Designing a nanobody against a halobacterial iron-dependent repressor

A glutamate juts from a helix of the iron-dependent repressor from Halobacteria, and our starting nanobody surrounds it with arginines and aromatic rings. Every structure and binding outcome here is a computed prediction, untested by experiment.

Target: MTGASHYLLVLYLAEQRGSPPISPGHVADAVDRSPAATTEMLQRLEADGYLTYEPYDGATLTAEGRATAEELSETYDTLSRFFQDVFGLEEYESEAMELAGTVSPTVVDRLASTLLADTDDPSEDTEQSLSSAQSDSR

Starting nanobody: QVQLQESGGGLVQPGGSLRLSCAASGFIFSMNSFRWYRQAPGEEREFVAFISSSGSRPNYADSVKGRFTISRDNGKNTLYLQMNSLKPEDTAVYFCVAADSNLDRSWGQGTQVTVSS

Computed backbone of the complex, before any changes:
């Protein structure tokens, strides 16, 4: 997952577990980017009004940043439950995180509807949508 | 090209109401989240309200909670801000702001709201 949305989601989730500001080291680890790349993105997001960034303390979401990230969080929660409940993945949270910041909320809603409509047709050649594709179940 | 045009501003007495509209074109309206910002003379732009691309879970600045309501009509490609119980401190230019999934922003030109007796 890359891009500005991933950073907002990571910050939102971190704020749910602890108190802001969220350290830039935590953010860099969570988005799997260098400290330099992380700082550049945090500064861009601050300039755009999504967060405040203090170099020694870290980042705090603004009201707008938090509201934006909340929609991403809903996508993340939906994907997590789908991977856990439908696919039975052990690492469902990691898989949901990889997809949430890459796919728009509208596309996730469409994909969920399509996959639910298509899950009754095991002959469909869309093994890429199921992590058990190495078993040739499709 | 993304185009946003606000309307509905004007002069209103304290305690009055206004409804702002923002007509949008040049992009897929339903795939964007929207915001209202405002800017009083000599001040920085201030976040007012947010509505997600799905239309669920609007969010508001504390100063307007309970008085302002953001909504969207995807059939008309139009964003709204219903402003009730207006106060003199609500006087500002109000901007419609769209953001795509990459958080790239497009701003309207603004509409003036003046709350004065």
């Amino acid at each position: 997952m890359t891009g500005a949305s991933h950073y907002l989601l990571v910050l939102y989730l971190a704020e749910q577990r602890g108190s802001p500001p969220i350290s830039p080291g935590h953010v860099a680890d969570a988005v799997d980017r260098s400290p330099a790349a992380t700082t550049e993105m945090l500064q861009r997001l601050e300039a755009d009004g999504y967060l405040t960034y203090e170099p020694y303390d870290g980042a705090t979401l603004t009201a707008e940043g938090r509201a934006t990230a909340e929609e991403l969080s809903e996508t993340y929660d939906t994907l997590s439950r789908f991977f856990q409940d439908v696919f039975g993945l052990e690492e469902y949270e990691s898989e949901a995180m990889e997809l949430a910041g890459t796919v728009s909320p509208t596309v996730v809603d469409r994909l969920a509807s399509t996959l639910l409509a298509d899950t009754d047709d095991p002959s469909e050649d869309t093994e890429q949508s199921l992590s058990s594709a190495q078993s040739d179940s499709r | 090209q993304v185009q946003l045009q606000e309307s509905g501003g004007g002069l209103v007495q304290p305690g009055g109401s206004l409804r702002l509209s923002c007509a949008a074109s040049g992009f897929i309206f339903s795939m964007n989240s929207f915001r209202w910002y405002r800017q009083a003379p000599g001040e920085e732009r201030e976040f007012v309200a947010f509505i997600s691309s799905s239309g669920s879970r609007p969010n508001y600045a504390d100063s307007v909670k309970g008085r302002f309501t953001i909504s969207r009509d995807n059939g008309k490609n139009t964003l709204y801000l219903q402003m009730n119980s207006l106060k003199p401190e609500d006087t500002a230019v109000y901007f419609c702001v769209a953001a795509d999934s990459n958080l790239d922003r497009s701003w309207g030109q603004g509409t003036q709201v003046t709350v004065s007796s």

Numbering runs sequentially along each chain, without an antibody scheme. That glutamate is target E64, met by binder R35, Y37, F47 and R105. The binder's CDR2 follows the same helix toward target E70, E71 and E74, while CDR3 reaches target A4, L8 and Y50. Each candidate edits the current lead, initially this nanobody.

What do we expect from R57T/D100K, in CDR2 and CDR3? Predicted affinity falls. Binder R57 forms salt bridges with target E70 and E74, which threonine cannot make, while binder D100 has no stable partner. The candidate has no reliable placement, so blaming the lost charge pairing is an inference.

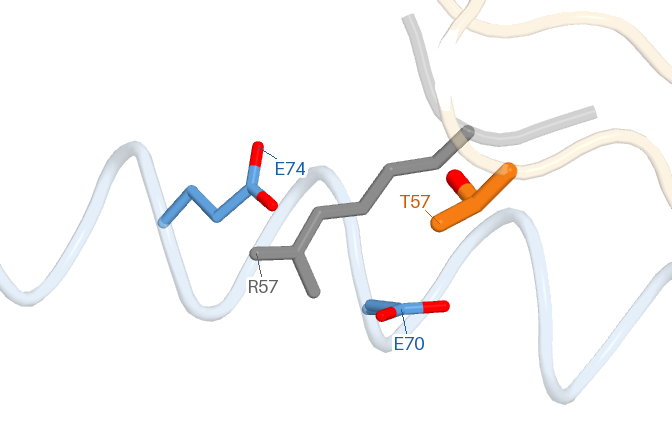
R57T beside target E70 and E74, with the old side chain gray, the new one orange and target residues blue. Only one of the repeated predictions is pictured each time, with dashes for its possible hydrogen bonds; the text counts only contacts that most of the models share.

How about N102I/L103I, in CDR3? Computed binding goes down sharply. In the current lead, N102 only grazes target A4 and R44, but L103 nestles against target A4, L8 and Y50. Isoleucine branches nearer the backbone and may distort that fit, though no dependable complex emerges to show it.

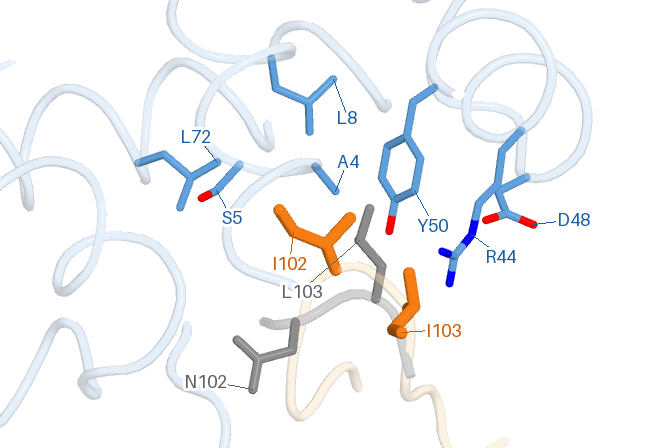
N102I/L103I among target A4, L8, R44 and Y50.

What happens with I28T/M31D, in CDR1? Predicted affinity rises, and this becomes the current lead. Binder position 28 makes no lasting contact either way. Where M31 brushes target S104, D31 rests against target P105, as binder S53 now does too, although binder R105 loses its hydrogen bond to target Y50. The shorter aspartate may allow closer seating, but neither edit is tested alone.

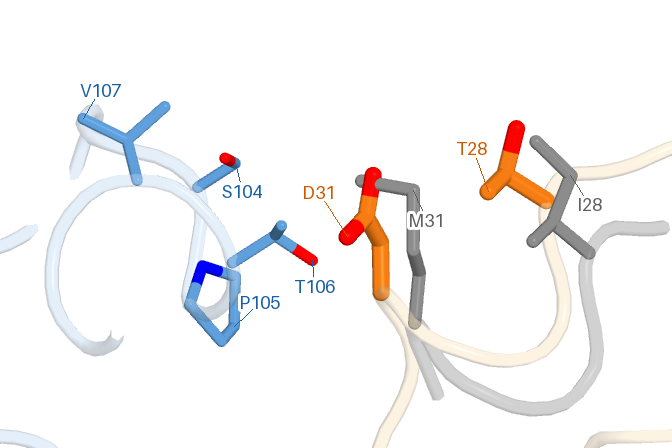
I28T/M31D with target S104, P105, T106 and V107.

What does S56R do in CDR2? Predicted binding is essentially unchanged, so the current lead stays. The serine has no regular partner, whereas arginine forms a salt bridge with target D109. Perhaps that pairing only repays the cost of taking charges out of water.

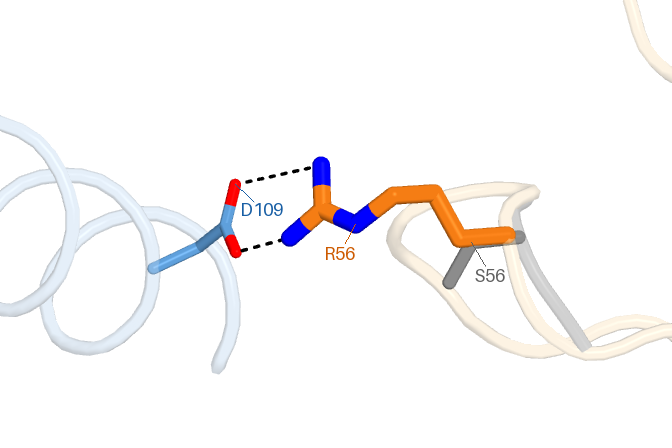
S56R beside target D109.

Where does R35E/S101D, in CDR1 and CDR3, take us? The candidate is predicted to bind far more weakly, with no trustworthy pose. Binder R35 makes a salt bridge with target E64 and a hydrogen bond to target T68, and binder S101 has a backbone hydrogen bond with target S5. Glutamate facing E64 would plausibly be repelled, though the aspartate may also contribute.

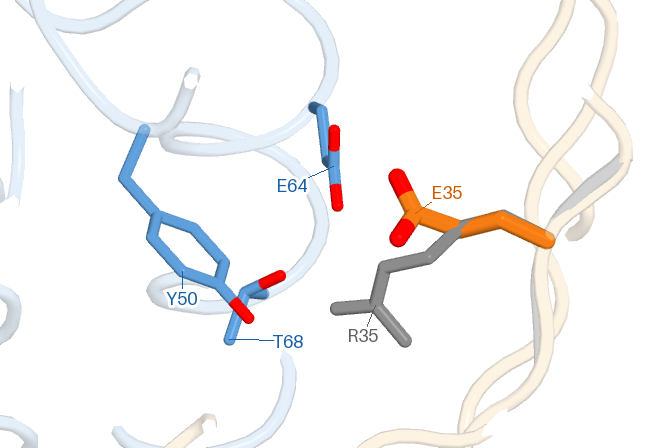
R35E laid onto the earlier design's pose, near target Y50, E64 and T68.

And R35Y/N59L, in CDR1 and CDR2? Computed binding goes down. Tyrosine still lies against target E64 and bonds to T68, but cannot form the salt bridge. Leucine keeps the asparagine's contact with target A67 and adds A63. Binder R105 regains its bond to target Y50, while binder F50 leaves target T68. The missing charge may outweigh the gains.

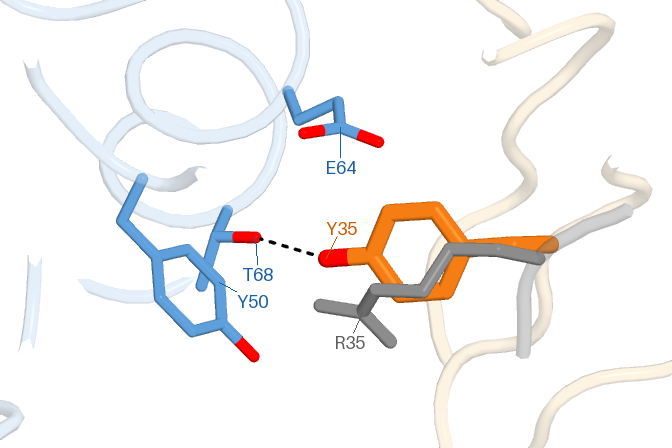
R35Y with target Y50, E64 and T68.

What follows from R35N/S52D/L103Y, an edit in each CDR? Predicted binding is greatly reduced, and the binder's placement is uncertain. Asparagine removes a positive partner for target E64, aspartate puts an acid where serine touches target E71, and tyrosine may crowd the leucine's niche by target A4, L8 and Y50. Any could be responsible.

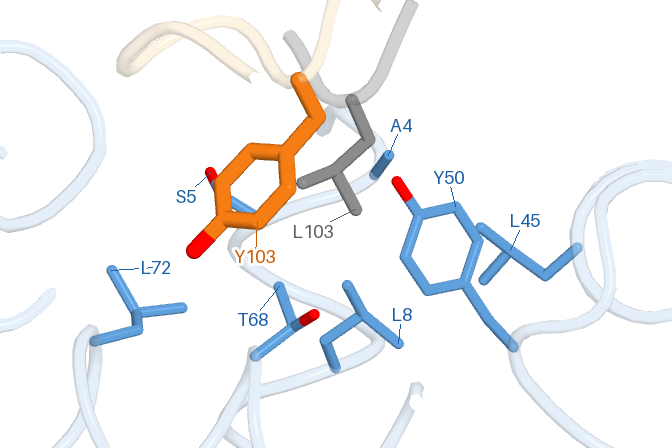
L103Y among target A4, L8, L45 and Y50.

How does S52I fare on its own? Predicted affinity falls steeply. Like serine, isoleucine touches target E71, but binder N59 loses contact with target A67. A bulky, branched side chain probably fits poorly where CDR2 runs close to the helix.

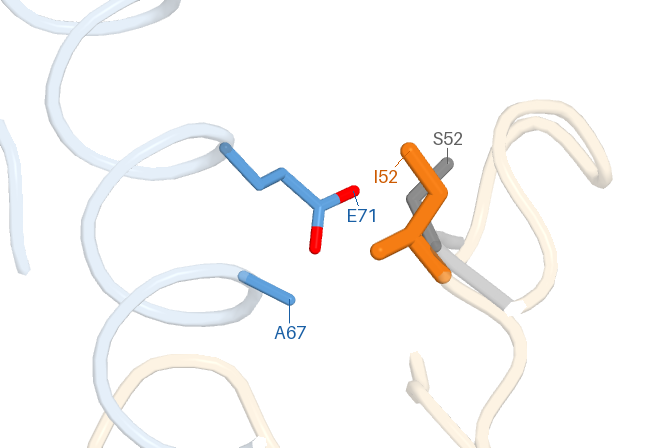
S52I beside target A67 and E71.

What would you predict for D31G/R35K/R57N? Computed binding drops a long way, leaving no convincing complex. Glycine removes the side chain resting on target P105, and asparagine forfeits the salt bridge to target E74. Lysine keeps a charge for target E64 but may not reproduce arginine's simultaneous bond to T68. These effects cannot be separated.

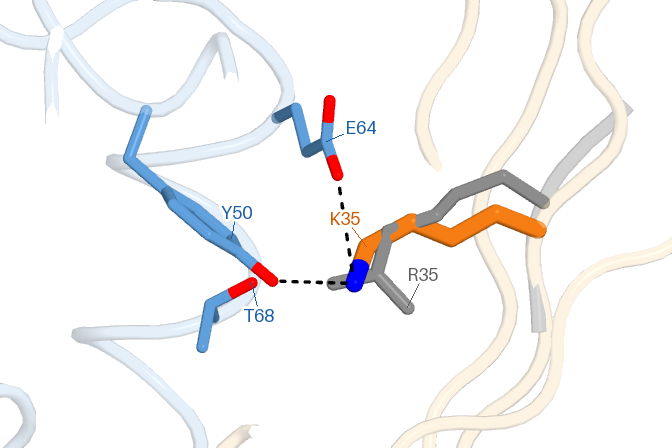
R35K near target Y50, E64 and T68.

What about S33L/R105Y, in CDR1 and CDR3? Predicted affinity falls sharply. Binder S33 only skims target E71, whereas R105 pairs with target E64, bonds to the D48 backbone and leans on D48 and Y50. Tyrosine lacks the charge and leucine may crowd the helix, though without a reliable pose both explanations are tentative.

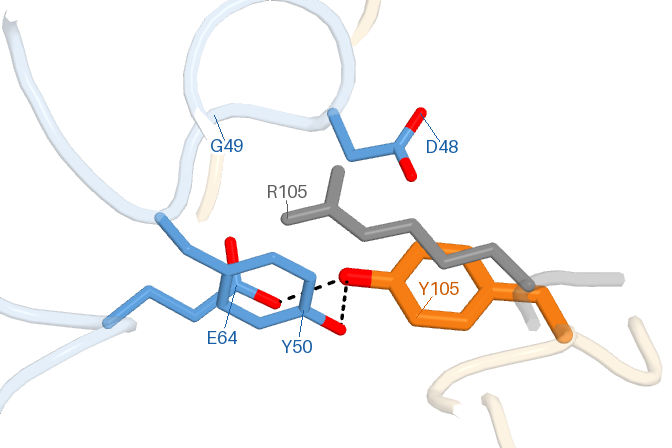
R105Y beside target D48, G49, Y50 and E64.

How does R35T/F50W/R105Y compare? It is predicted to bind much more weakly, and its position is unresolved. Both arginines that pair with target E64 are gone, a likely cost. Tryptophan might also overfill the space where binder F50, in CDR2, meets target A67 and T68.

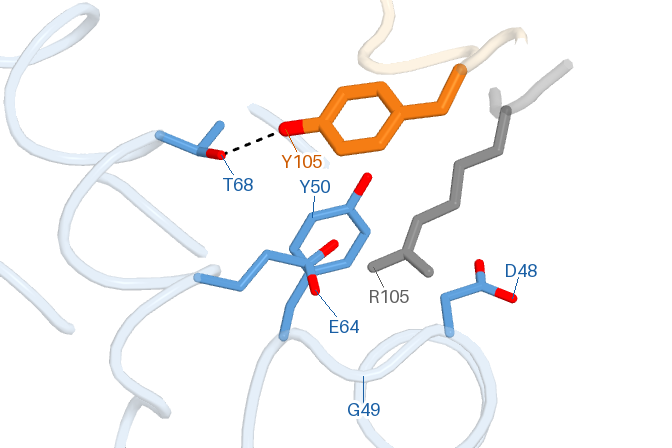
R105Y with target D48, Y50, E64 and T68.

What comes of R35Y/S53T? Predicted binding is heavily reduced, with no clear docking arrangement. Tyrosine again removes a charge facing target E64. Binder S53, in CDR2, holds target E71 through backbone and side-chain hydrogen bonds and touches target P105, so threonine's extra methyl may disturb a close fit.

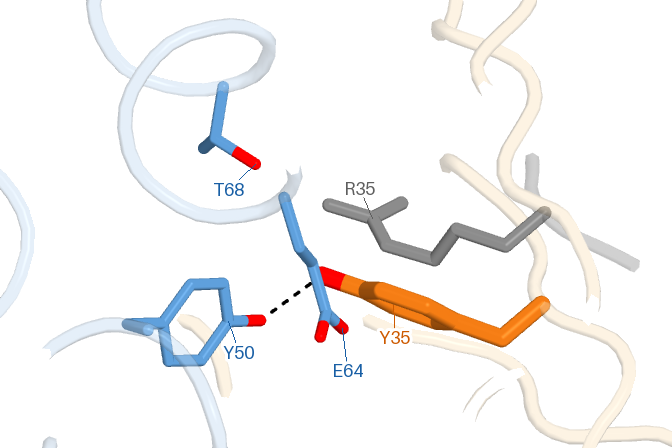
R35Y near target Y50, E64 and T68.

What is the effect of R105K? Computed binding goes up, and the edit joins the current lead. Lysine preserves the salt bridge to target E64, the bond to the D48 backbone and the contact with Y50. Packing against D48 disappears, as does that of binder S52 against target E71. The contacts do not explain the gain; a smaller charged tip may simply fit better.

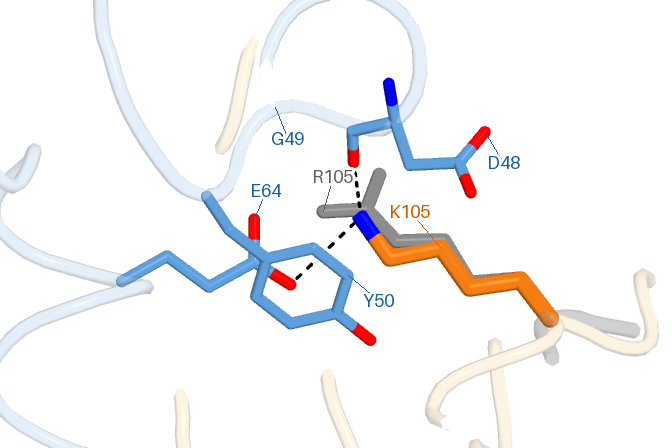
R105K beside target D48, G49, Y50 and E64.

How does S56R behave in this background? Predicted affinity holds about level, and the edit is set aside. This time neither serine nor arginine keeps a target partner, although binder D31 gains a hydrogen bond to target S104. The earlier pairing with target D109 therefore looks easily lost.

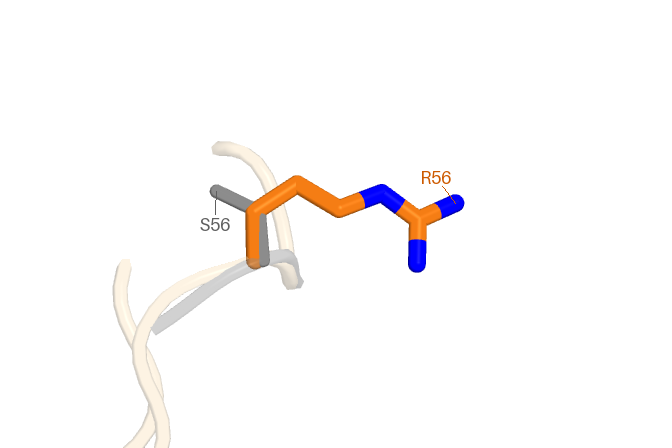
S56R, with no target residue close enough to draw.

What should R35Y/S101R give? Computed binding goes down markedly. Binder R101 retains the backbone bond with target S5, adds a bond to the target T102 backbone and touches T102 and S104. Binder F47 also picks up target A63. Yet Y35, while still contacting target E64 and T68, lacks the salt bridge, and binder F50 again leaves T68. Those losses may dominate, but R101 could carry its own penalty.

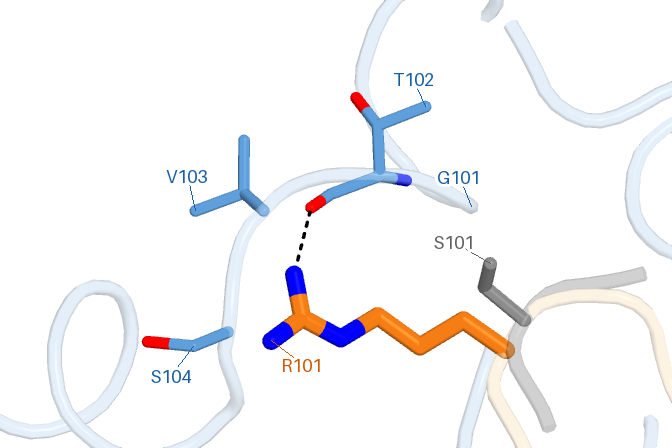
S101R with target G101, T102, V103 and S104.

And S101L alone? Predicted binding hardly moves, so the current lead stands. Leucine keeps the backbone bond with target S5 and adds packing against target T102, apparently too little to matter by itself.

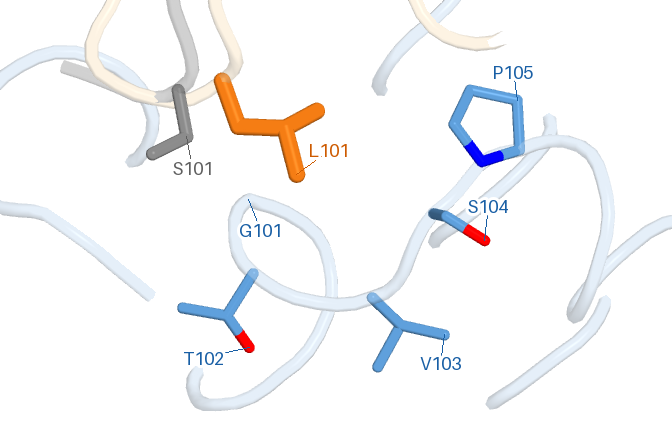
S101L beside target residues G101 through P105.

What happens with F34M/S56R/S101L? The candidate is predicted to bind more tightly and becomes the current lead. Binder L101 keeps the bond with target S5 and lies against T102 and P105, while binder R56 just grazes target D109. Position 34, in CDR1, has no steady target contact before or after. Methionine might adjust the loop from within, or the edits may cooperate; F34M is never tested alone.

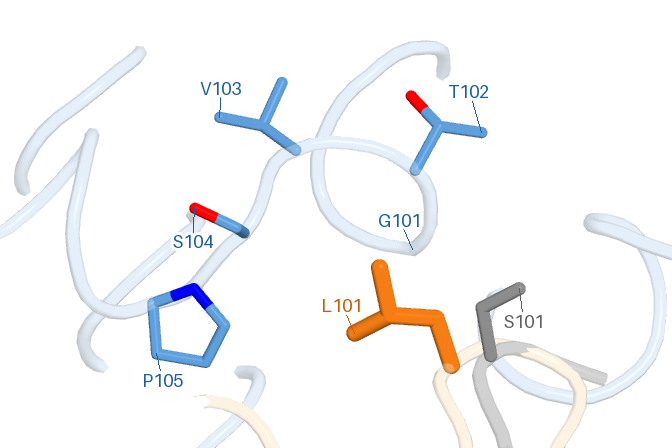
S101L with target T102, V103, S104 and P105.

This is the best design overall, carrying I28T/M31D/F34M/S56R/S101L/R105K, with a confidently modelled interface and predicted binding far above the start.

Final nanobody: QVQLQESGGGLVQPGGSLRLSCAASGFTFSDNSMRWYRQAPGEEREFVAFISSSGRRPNYADSVKGRFTISRDNGKNTLYLQMNSLKPEDTAVYFCVAADLNLDKSWGQGTQVTVSS

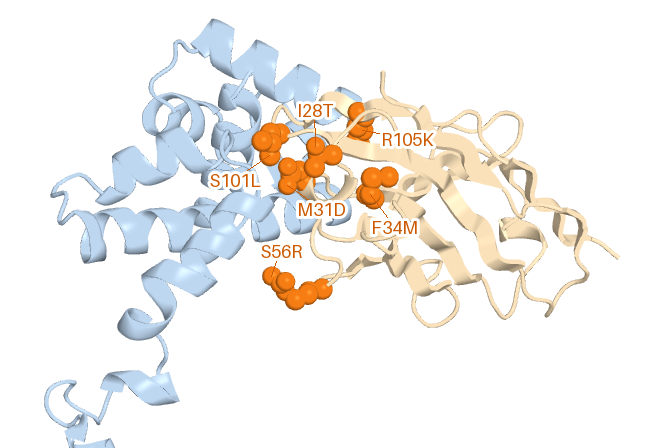
The whole final complex, target pale blue and binder pale orange, with side chains that differ from the start as orange spheres.

So what does this target want? The predictions favor positive charge facing its acidic helix: binder R35 and K105 at target E64, supported by binder Y37 and F47, and binder R57 at target E70 and E74. They favor small serines at binder positions 52 and 53 near target E71, binder F50 against target A67 and T68, and binder L103 in the nonpolar niche of target A4, L8 and Y50. Binder D31 and L101 add packing around target P105, and binder N102 and D104 engage target R44 through a backbone hydrogen bond and a salt bridge.

The predictions discourage bulk at binder position 52 and removing the charge at 105. Every candidate replacing binder R35, R57 or L103 also loses predicted affinity, though always alongside other edits, so keeping those side chains is the cautious choice.